# A minibinder interface on an avian C-type lectin domain

A lysine projecting from a helix is the most distinctive residue of this site, offering a binder a positive charge, an aliphatic stem and an accessible backbone. The target is a C-type lectin domain-containing protein from birds, and its partner is a 64-residue minibinder. Every structure here is predicted, and every change in binding is a computational estimate rather than a measurement.

Target sequence: MTHLFLFLLFGALALSGSEDSSARQICRSRCQKGWISYKDHCYMLIQERMTWLEAEKTCSAKSAGGHLTSITSAEQNEFLRKLSQGQQNTQFWTGGTYLKGSSLKWSDGSLITFVQRPLSSIFHAVGGLINSLLNIKLCLMVNIGGGAQWDSSPCGQKLPFICTYKPSLVQLSLNH

Starting binder: GLTPEELRELKIEELREVIRKQVAYIEKLRAEPPEKAEENQKIIDIYEDYIEEYMKAIKRLESQ

Predicted complex (target, then binder):
Amino acid sequence: MTHLFLFLLFGALALSGSEDSSARQICRSRCQKGWISYKDHCYMLIQERMTWLEAEKTCSAKSAGGHLTSITSAEQNEFLRKLSQGQQNTQFWTGGTYLKGSSLKWSDGSLITFVQRPLSSIFHAVGGLINSLLNIKLCLMVNIGGGAQWDSSPCGQKLPFICTYKPSLVQLSLNH
Amino acid sequence: GLTPEELRELKIEELREVIRKQVAYIEKLRAEPPEKAEENQKIIDIYEDYIEEYMKAIKRLESQ
């Protein structure tokens, strides 16, 4: 009778009212302390100079899913220039690697959707570098001067670098 | 060689120069058009944190 009707109405109202807005408002993208949010990623500049491989390992250790940053748009390239421009260093590692006979690859798995200048200009071997070694691995860096121009260097050179990660809903909940 | 006090004073001057350059960079970002202000403020905030740590390092050196 009336008790059964009240149970059905209460149950339906409780379910529809309790789950919609609160969960969605709590699950917004925020970065860990010390990281800068840009669009749907978090970024940190590391001033300590490391080889490309040491830098990539450091980014992975600092955050779950961490990598050296990819650059997939001109707008992102400009943001990274501004992030680093106030430092004494004029160069930083990205996640980009190149092996002759292969394409440019991002360590975070991003597709190549943007190049700041022709790859032949970035990975041009001048003099004996290609002629002296069969499988030279070059790593992509950014020169801060000249509008954040992309360039390459042997991966064993020590440079500052920029780490990135994409925050998850679970990670954001635990950081509260 | 330099005395420990002379090395301390050189380090303090180095840190002061870094701070001056970073303050100038913050001012450059603040002078950009207002449509860039939100993005630039995130970068300014990080640089203010760097400057605060350098100022703490100077205070530590001065107390020795």

The lysine, target K82, initially forms a salt bridge with binder E32 and hydrogen bonds with binder N40 and, through its backbone, Y25. The binder's first helix lies along target Q85, G86 and Q88, while its second reaches target I36, S37, F79, L83 and Q87. Each mutant alters the binder and is compared with the baseline, the best design so far.

## 1. Y50L

Binder Y50, on helix 2, grazes target L45 and Q87. With leucine there, the mutant ranks far worse. No reliable pose emerges, suggesting that tyrosine's ring or hydroxyl matters more than its light contacts imply.

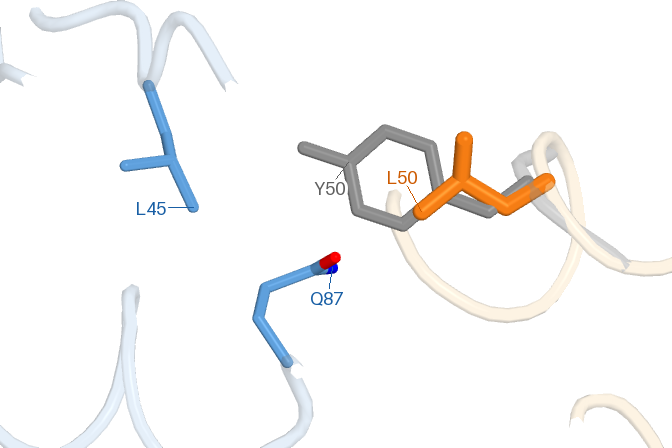
Y50L laid onto the baseline pose, with the old side chain gray, the new one orange, and target L45 and Q87 blue. The close-ups each come from a single predicted structure, whose polar contacts are dashed; the text follows the consensus of the predictions, so the two can differ.

## 2. Y54N

Further along helix 2, Y54 has no persistent contact with the target. The asparagine mutant ranks far better and becomes the baseline. N54 also lacks a steady partner, so its own contacts do not explain the gain. Elsewhere, binder K21 now rests against target G86 and Q87, and binder Q22 gains a hydrogen bond to Q87 as binder Y47 loses one.

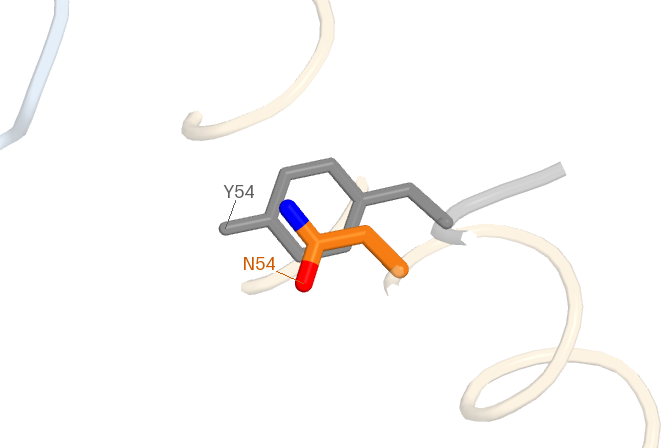
Y54N, with no target residue near enough to draw.

## 3. V18S

V18, on binder helix 1, sits against target Q88. Serine leaves the ranking essentially unchanged, and the baseline keeps valine. S18 only brushes Q88, so that packing appears to contribute little.

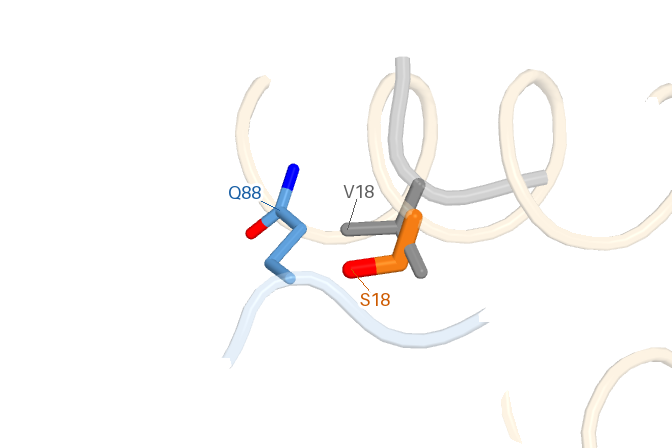
V18S beside target Q88.

## 4. Q22M

Binder Q22, on helix 1, hydrogen bonds to target Q87. The methionine mutant ranks worse. M22 makes only glancing contact with target G86 and Q87, and although binder Y47 recovers its bond to Q87, binder Y50 stops packing there. Methionine has similar reach, which points to the missing amide as the cost.

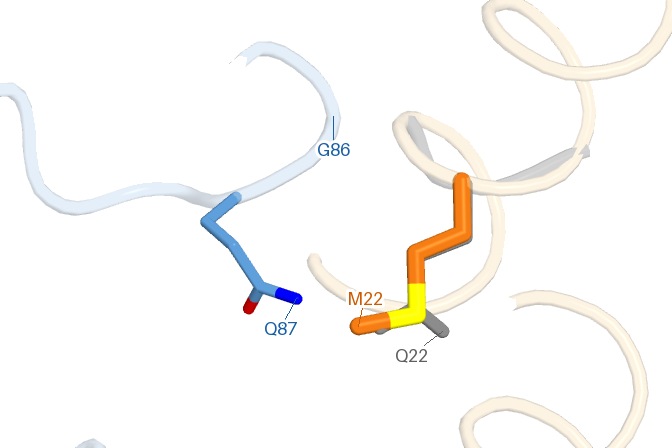
Q22M near target G86 and Q87, with the old binder laid onto the new pose.

## 5. K21Q

Neighbouring binder K21 lies against target G86 and Q87 and hydrogen bonds to the Q87 backbone. Glutamine here ranks worse. Q21 packs against target Q88 instead, while binder V18 loses its packing with Q88 and binder Y47 with target L83. Lysine's longer chain probably fits this loop better.

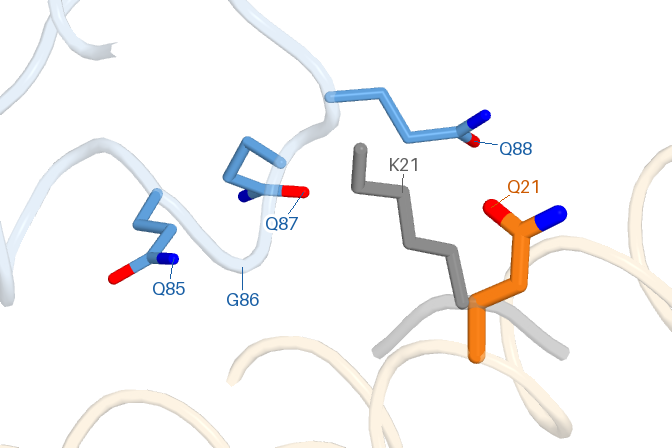
K21Q with target Q85, G86, Q87 and Q88.

## 6. I46L and Y50L

On binder helix 2, I46 touches target G34 and Y50 touches target Q87. Changing both to leucine gives a mutant that ranks far worse. It cannot be placed with confidence. Y50L alone behaves likewise and could account for the loss, leaving the effect of I46L unknown.

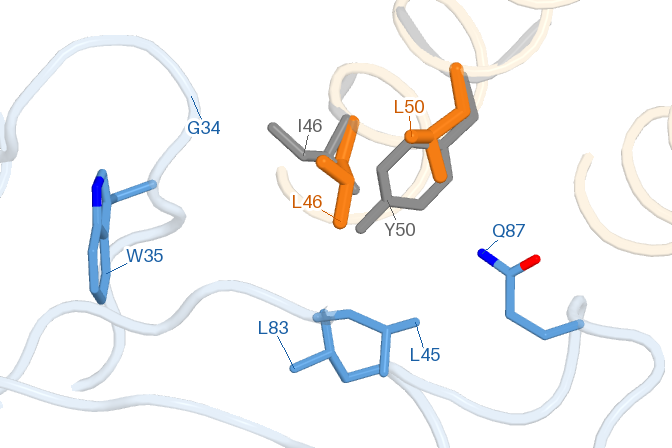
I46L and Y50L with target G34, W35, L45, L83 and Q87.

## 7. Q22L

Leucine replaces binder Q22, the hydrogen-bonding partner of target Q87. The result ranks far worse and has no dependable pose. Like methionine, leucine lacks the amide, and its shorter, branched shape may be harder to accommodate.

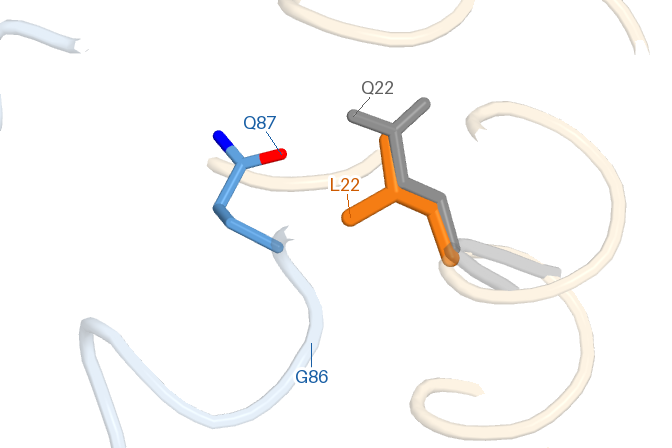
Q22L laid onto the baseline pose, near target G86 and Q87.

## 8. Y25Q

Binder Y25, on helix 1, covers target K82, Q85 and G86 and hydrogen bonds to the K82 backbone. With glutamine, the design ranks far worse. Its placement becomes uncertain, plausibly because a flexible amide cannot replace a flat ring over the backbone exposed at glycine.

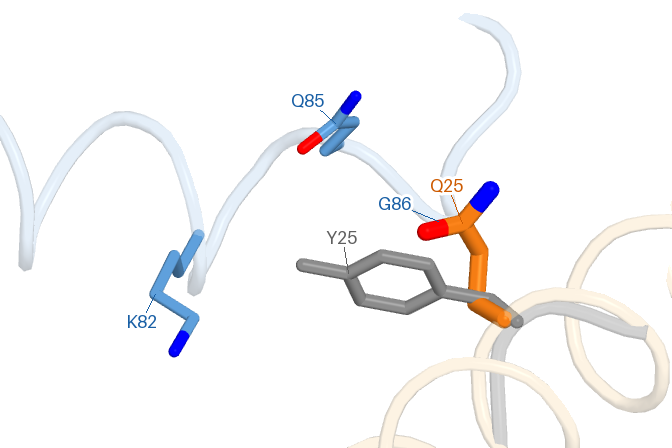
Y25Q laid onto the baseline pose, with target K82, Q85 and G86.

## 9. E39Y

E39, on binder helix 2, lightly contacts target Y38, F79 and K82. Tyrosine in its place ranks far worse. No trustworthy pose is available to show why, though added bulk or the loss of negative charge near K82 could be responsible.

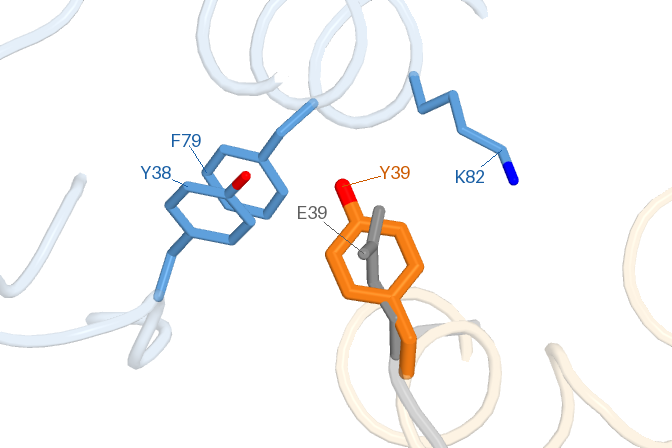
E39Y laid onto the baseline pose, with target Y38, F79 and K82.

## 10. Q22N

This substitution shortens binder Q22 by a methylene, keeping the amide that bonds to target Q87. The mutant ranks far worse. N22 merely skims target G86 and Q87, although binder K21 gains packing with target Q88. The amide apparently needs glutamine's reach.

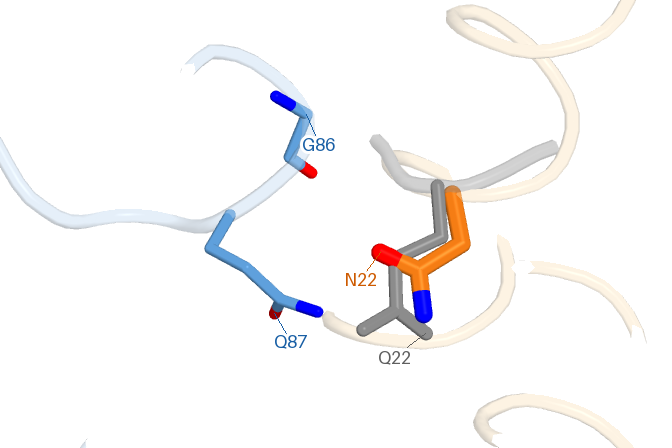
Q22N beside target G86 and Q87.

## 11. K42Q and I46A

Binder K42 and I46, both on helix 2, rest on target I36 and G34 respectively. The double mutant ranks better, and both substitutions enter the baseline. Q42 packs against target I36 and S37 and hydrogen bonds to the S37 backbone, while A46 meets I36. Binder Q22 gains a bond to target Q47, and binder E39 a salt bridge to target K82, although binder K21, I43 and Y50 give up some contacts. An amide beside a small residue may seat the helix better against the target strand, but neither substitution is tested alone.

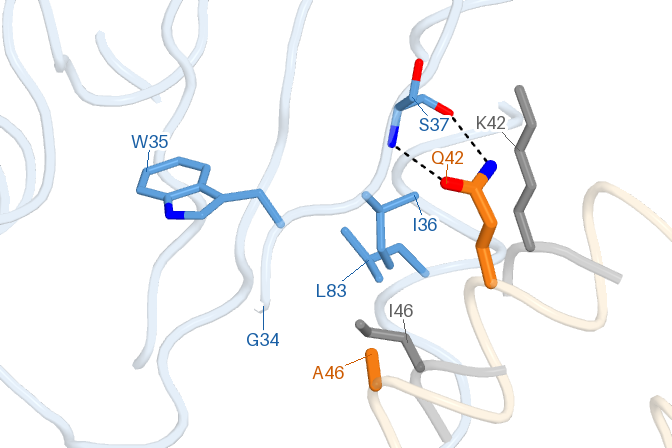
K42Q and I46A with target G34, W35, I36, S37 and L83.

## 12. D49F

Binder D49, on helix 2, has no stable target partner. Phenylalanine ranks far worse. F49 reaches target G34 and M44, but binder Q42 loses its packing with target S37, and binder E53 its hydrogen bond to target Q47. The ring seems to gain hydrophobic contact at the expense of the surrounding fit.

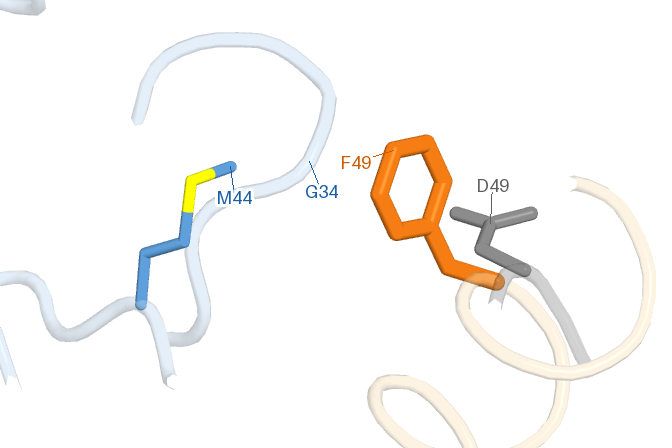
D49F with target G34 and M44.

## 13. E17D and Q22A

On binder helix 1, E17 grazes target Q88, while Q22 bonds to target Q47 and Q87. Together, the substitutions rank far worse. D17 still grazes Q88, but A22 only brushes target G86. Binder Y50 also loses its hold on target L45, and binder E53 its bond to Q47. Earlier results at position 22 make alanine the likelier cause, without excluding E17D.

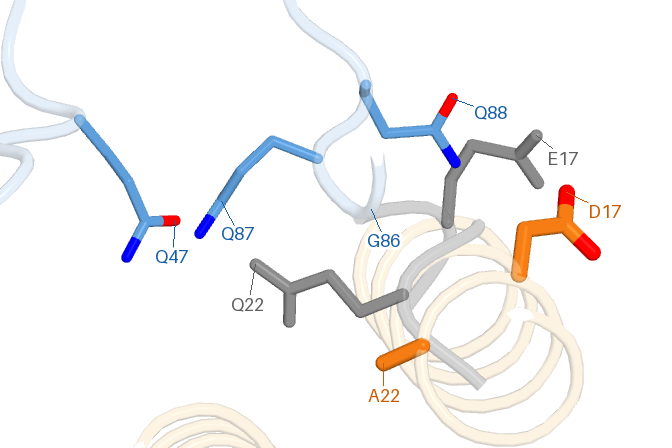
E17D and Q22A with target Q47, G86, Q87 and Q88.

## 14. K36Y and Q42Y

On binder helix 2, K36 has slight contact with target K82, and Q42 engages target I36 and S37. With tyrosine at both positions, the mutant ranks far worse. Y36 finds no steady partner, Y42 lies against target S37, Y38 and F79, and the pose shifts. The links from binder Q22, E39 and Y50 to target Q47, K82 and the L45 backbone, respectively, are lost. Bulk at position 42 may displace the binder, though the two effects cannot be separated.

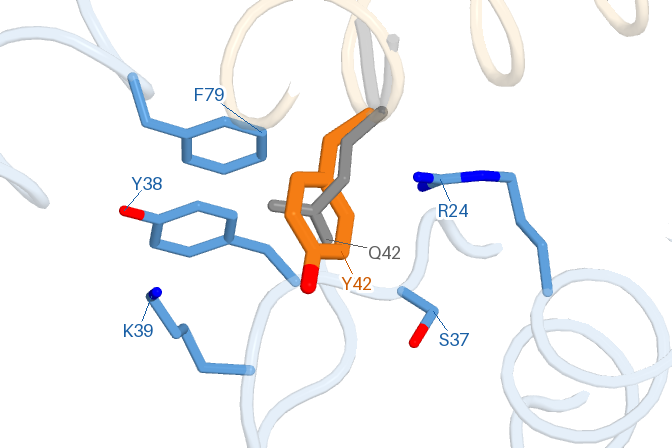
Q42Y with target R24, S37, Y38, K39 and F79, the old binder laid onto the new pose.

## 15. Q42V

Binder Q42 packs against target I36 and S37 and bonds to the S37 backbone. A valine there ranks far worse. V42 scarcely reaches either residue, and binder Q22 and Y50 lose their bonds to target Q47 and L45. A long, slender polar side chain probably suits this strand best.

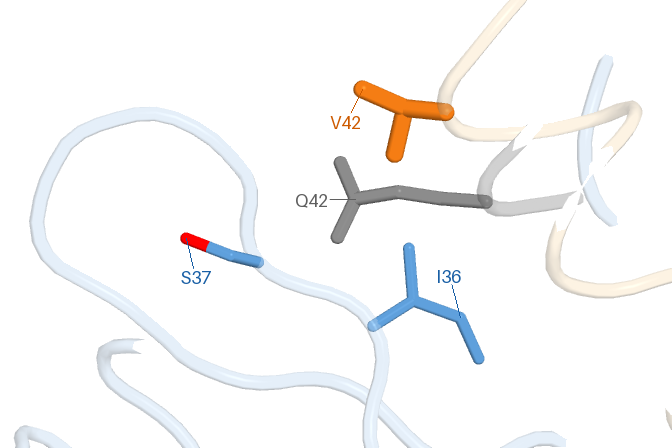
Q42V beside target I36 and S37.

## 16. Y25H

Binder Y25 bonds to the backbone of target K82 and covers target Q85 and G86. The histidine mutant ranks worse. H25 preserves these contacts, but among other rearrangements binder Q22 and Q42 lose their bonds to target Q47 and S37. Set beside Y25Q, this suggests that a ring helps and that tyrosine's larger one positions the binder better.

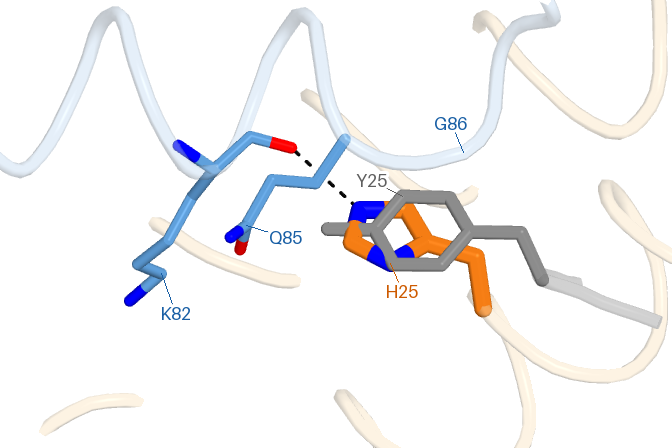
Y25H with target K82, Q85 and G86.

## 17. V18S

Serine again replaces binder V18, which still rests on target Q88, now in a baseline carrying Q42 and A46. This mutant ranks better and becomes the baseline. S18 hardly contacts Q88, but binder E14 gains a salt bridge to target R49. The smaller residue may let helix 1 settle differently, a benefit that apparently depends on the intervening changes in helix 2.

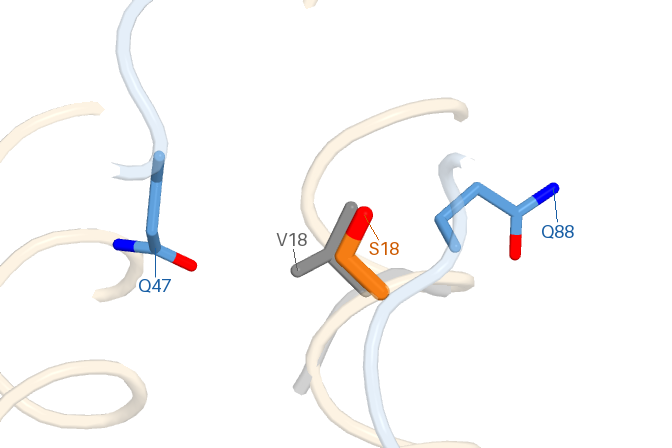
V18S with target Q47 and Q88.

## 18. Q42V and Y50I

Binder Q42 engages target I36 and S37, while binder Y50 packs against target L45 and Q47 and bonds to the L45 backbone. The double mutant ranks far worse. V42 still packs against I36, and I50 against L45 and Q47, but the backbone bonds disappear, as does the bond from binder E53 to target Q47. Packing alone seems insufficient, although Q42V could explain the loss by itself.

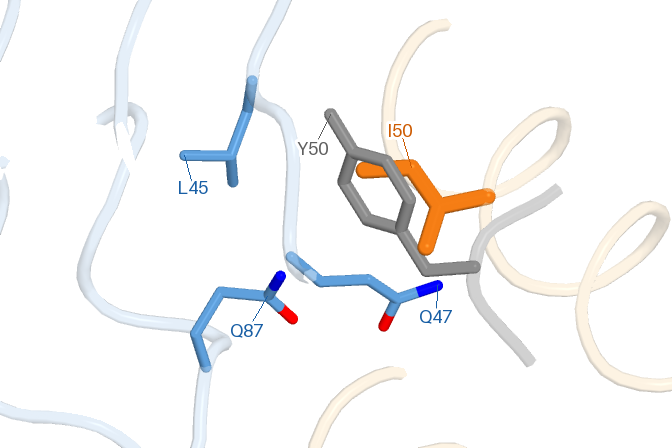
Y50I with target L45, Q47 and Q87.

## The resulting design

Mutant 17 is the best overall. It carries V18S, K42Q, I46A and Y54N, ranks far better than the starting binder, and has a confidently predicted interface.

Final binder: GLTPEELRELKIEELRESIRKQVAYIEKLRAEPPEKAEENQQIIDAYEDYIEENMKAIKRLESQ

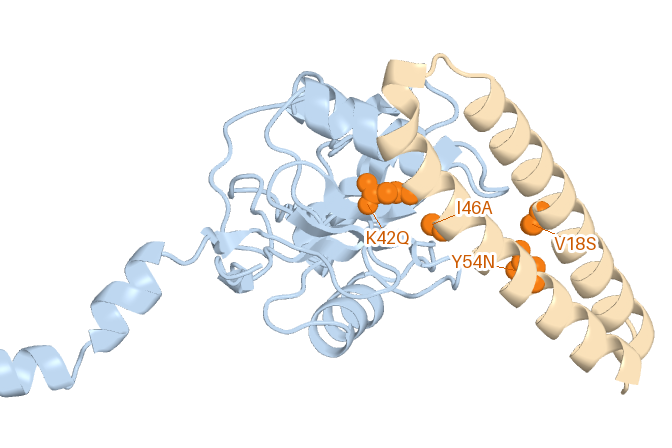
The final complex, with the target pale blue, the binder pale orange, and side chains that differ from the start as orange spheres.

## What the target asks of a binder

On binder helix 1, the predictions favor lysine at 21 along the target's G86–Q88 loop, glutamine at 22 reaching target Q47 and Q87, and tyrosine at 25 over target Q85 and G86. On helix 2, they favor glutamine at 42 paired with alanine at 46 against target I36 and S37, and tyrosine at 50 bonding to the target L45 backbone. Asparagine is preferred to tyrosine at 54 and, in the final model, joins binder E53 in bonding to target Q47. Serine at 18 helps only in the later background.

Binder E32, E39, N40 and I43 surround target K82, binder Y47 bonds to the backbone of target L83 and G86, and binder E14 pairs with target R49, although among these only E39 is tested by substitution.

The predictions disfavor shorter or nonpolar residues at 22 and 42, replacing the tyrosines at 25 and 50, and aromatic bulk at 39, 49 and possibly 42. Overall, they favor polar groups with enough reach to meet the target's backbone and glutamines over added hydrophobic surface.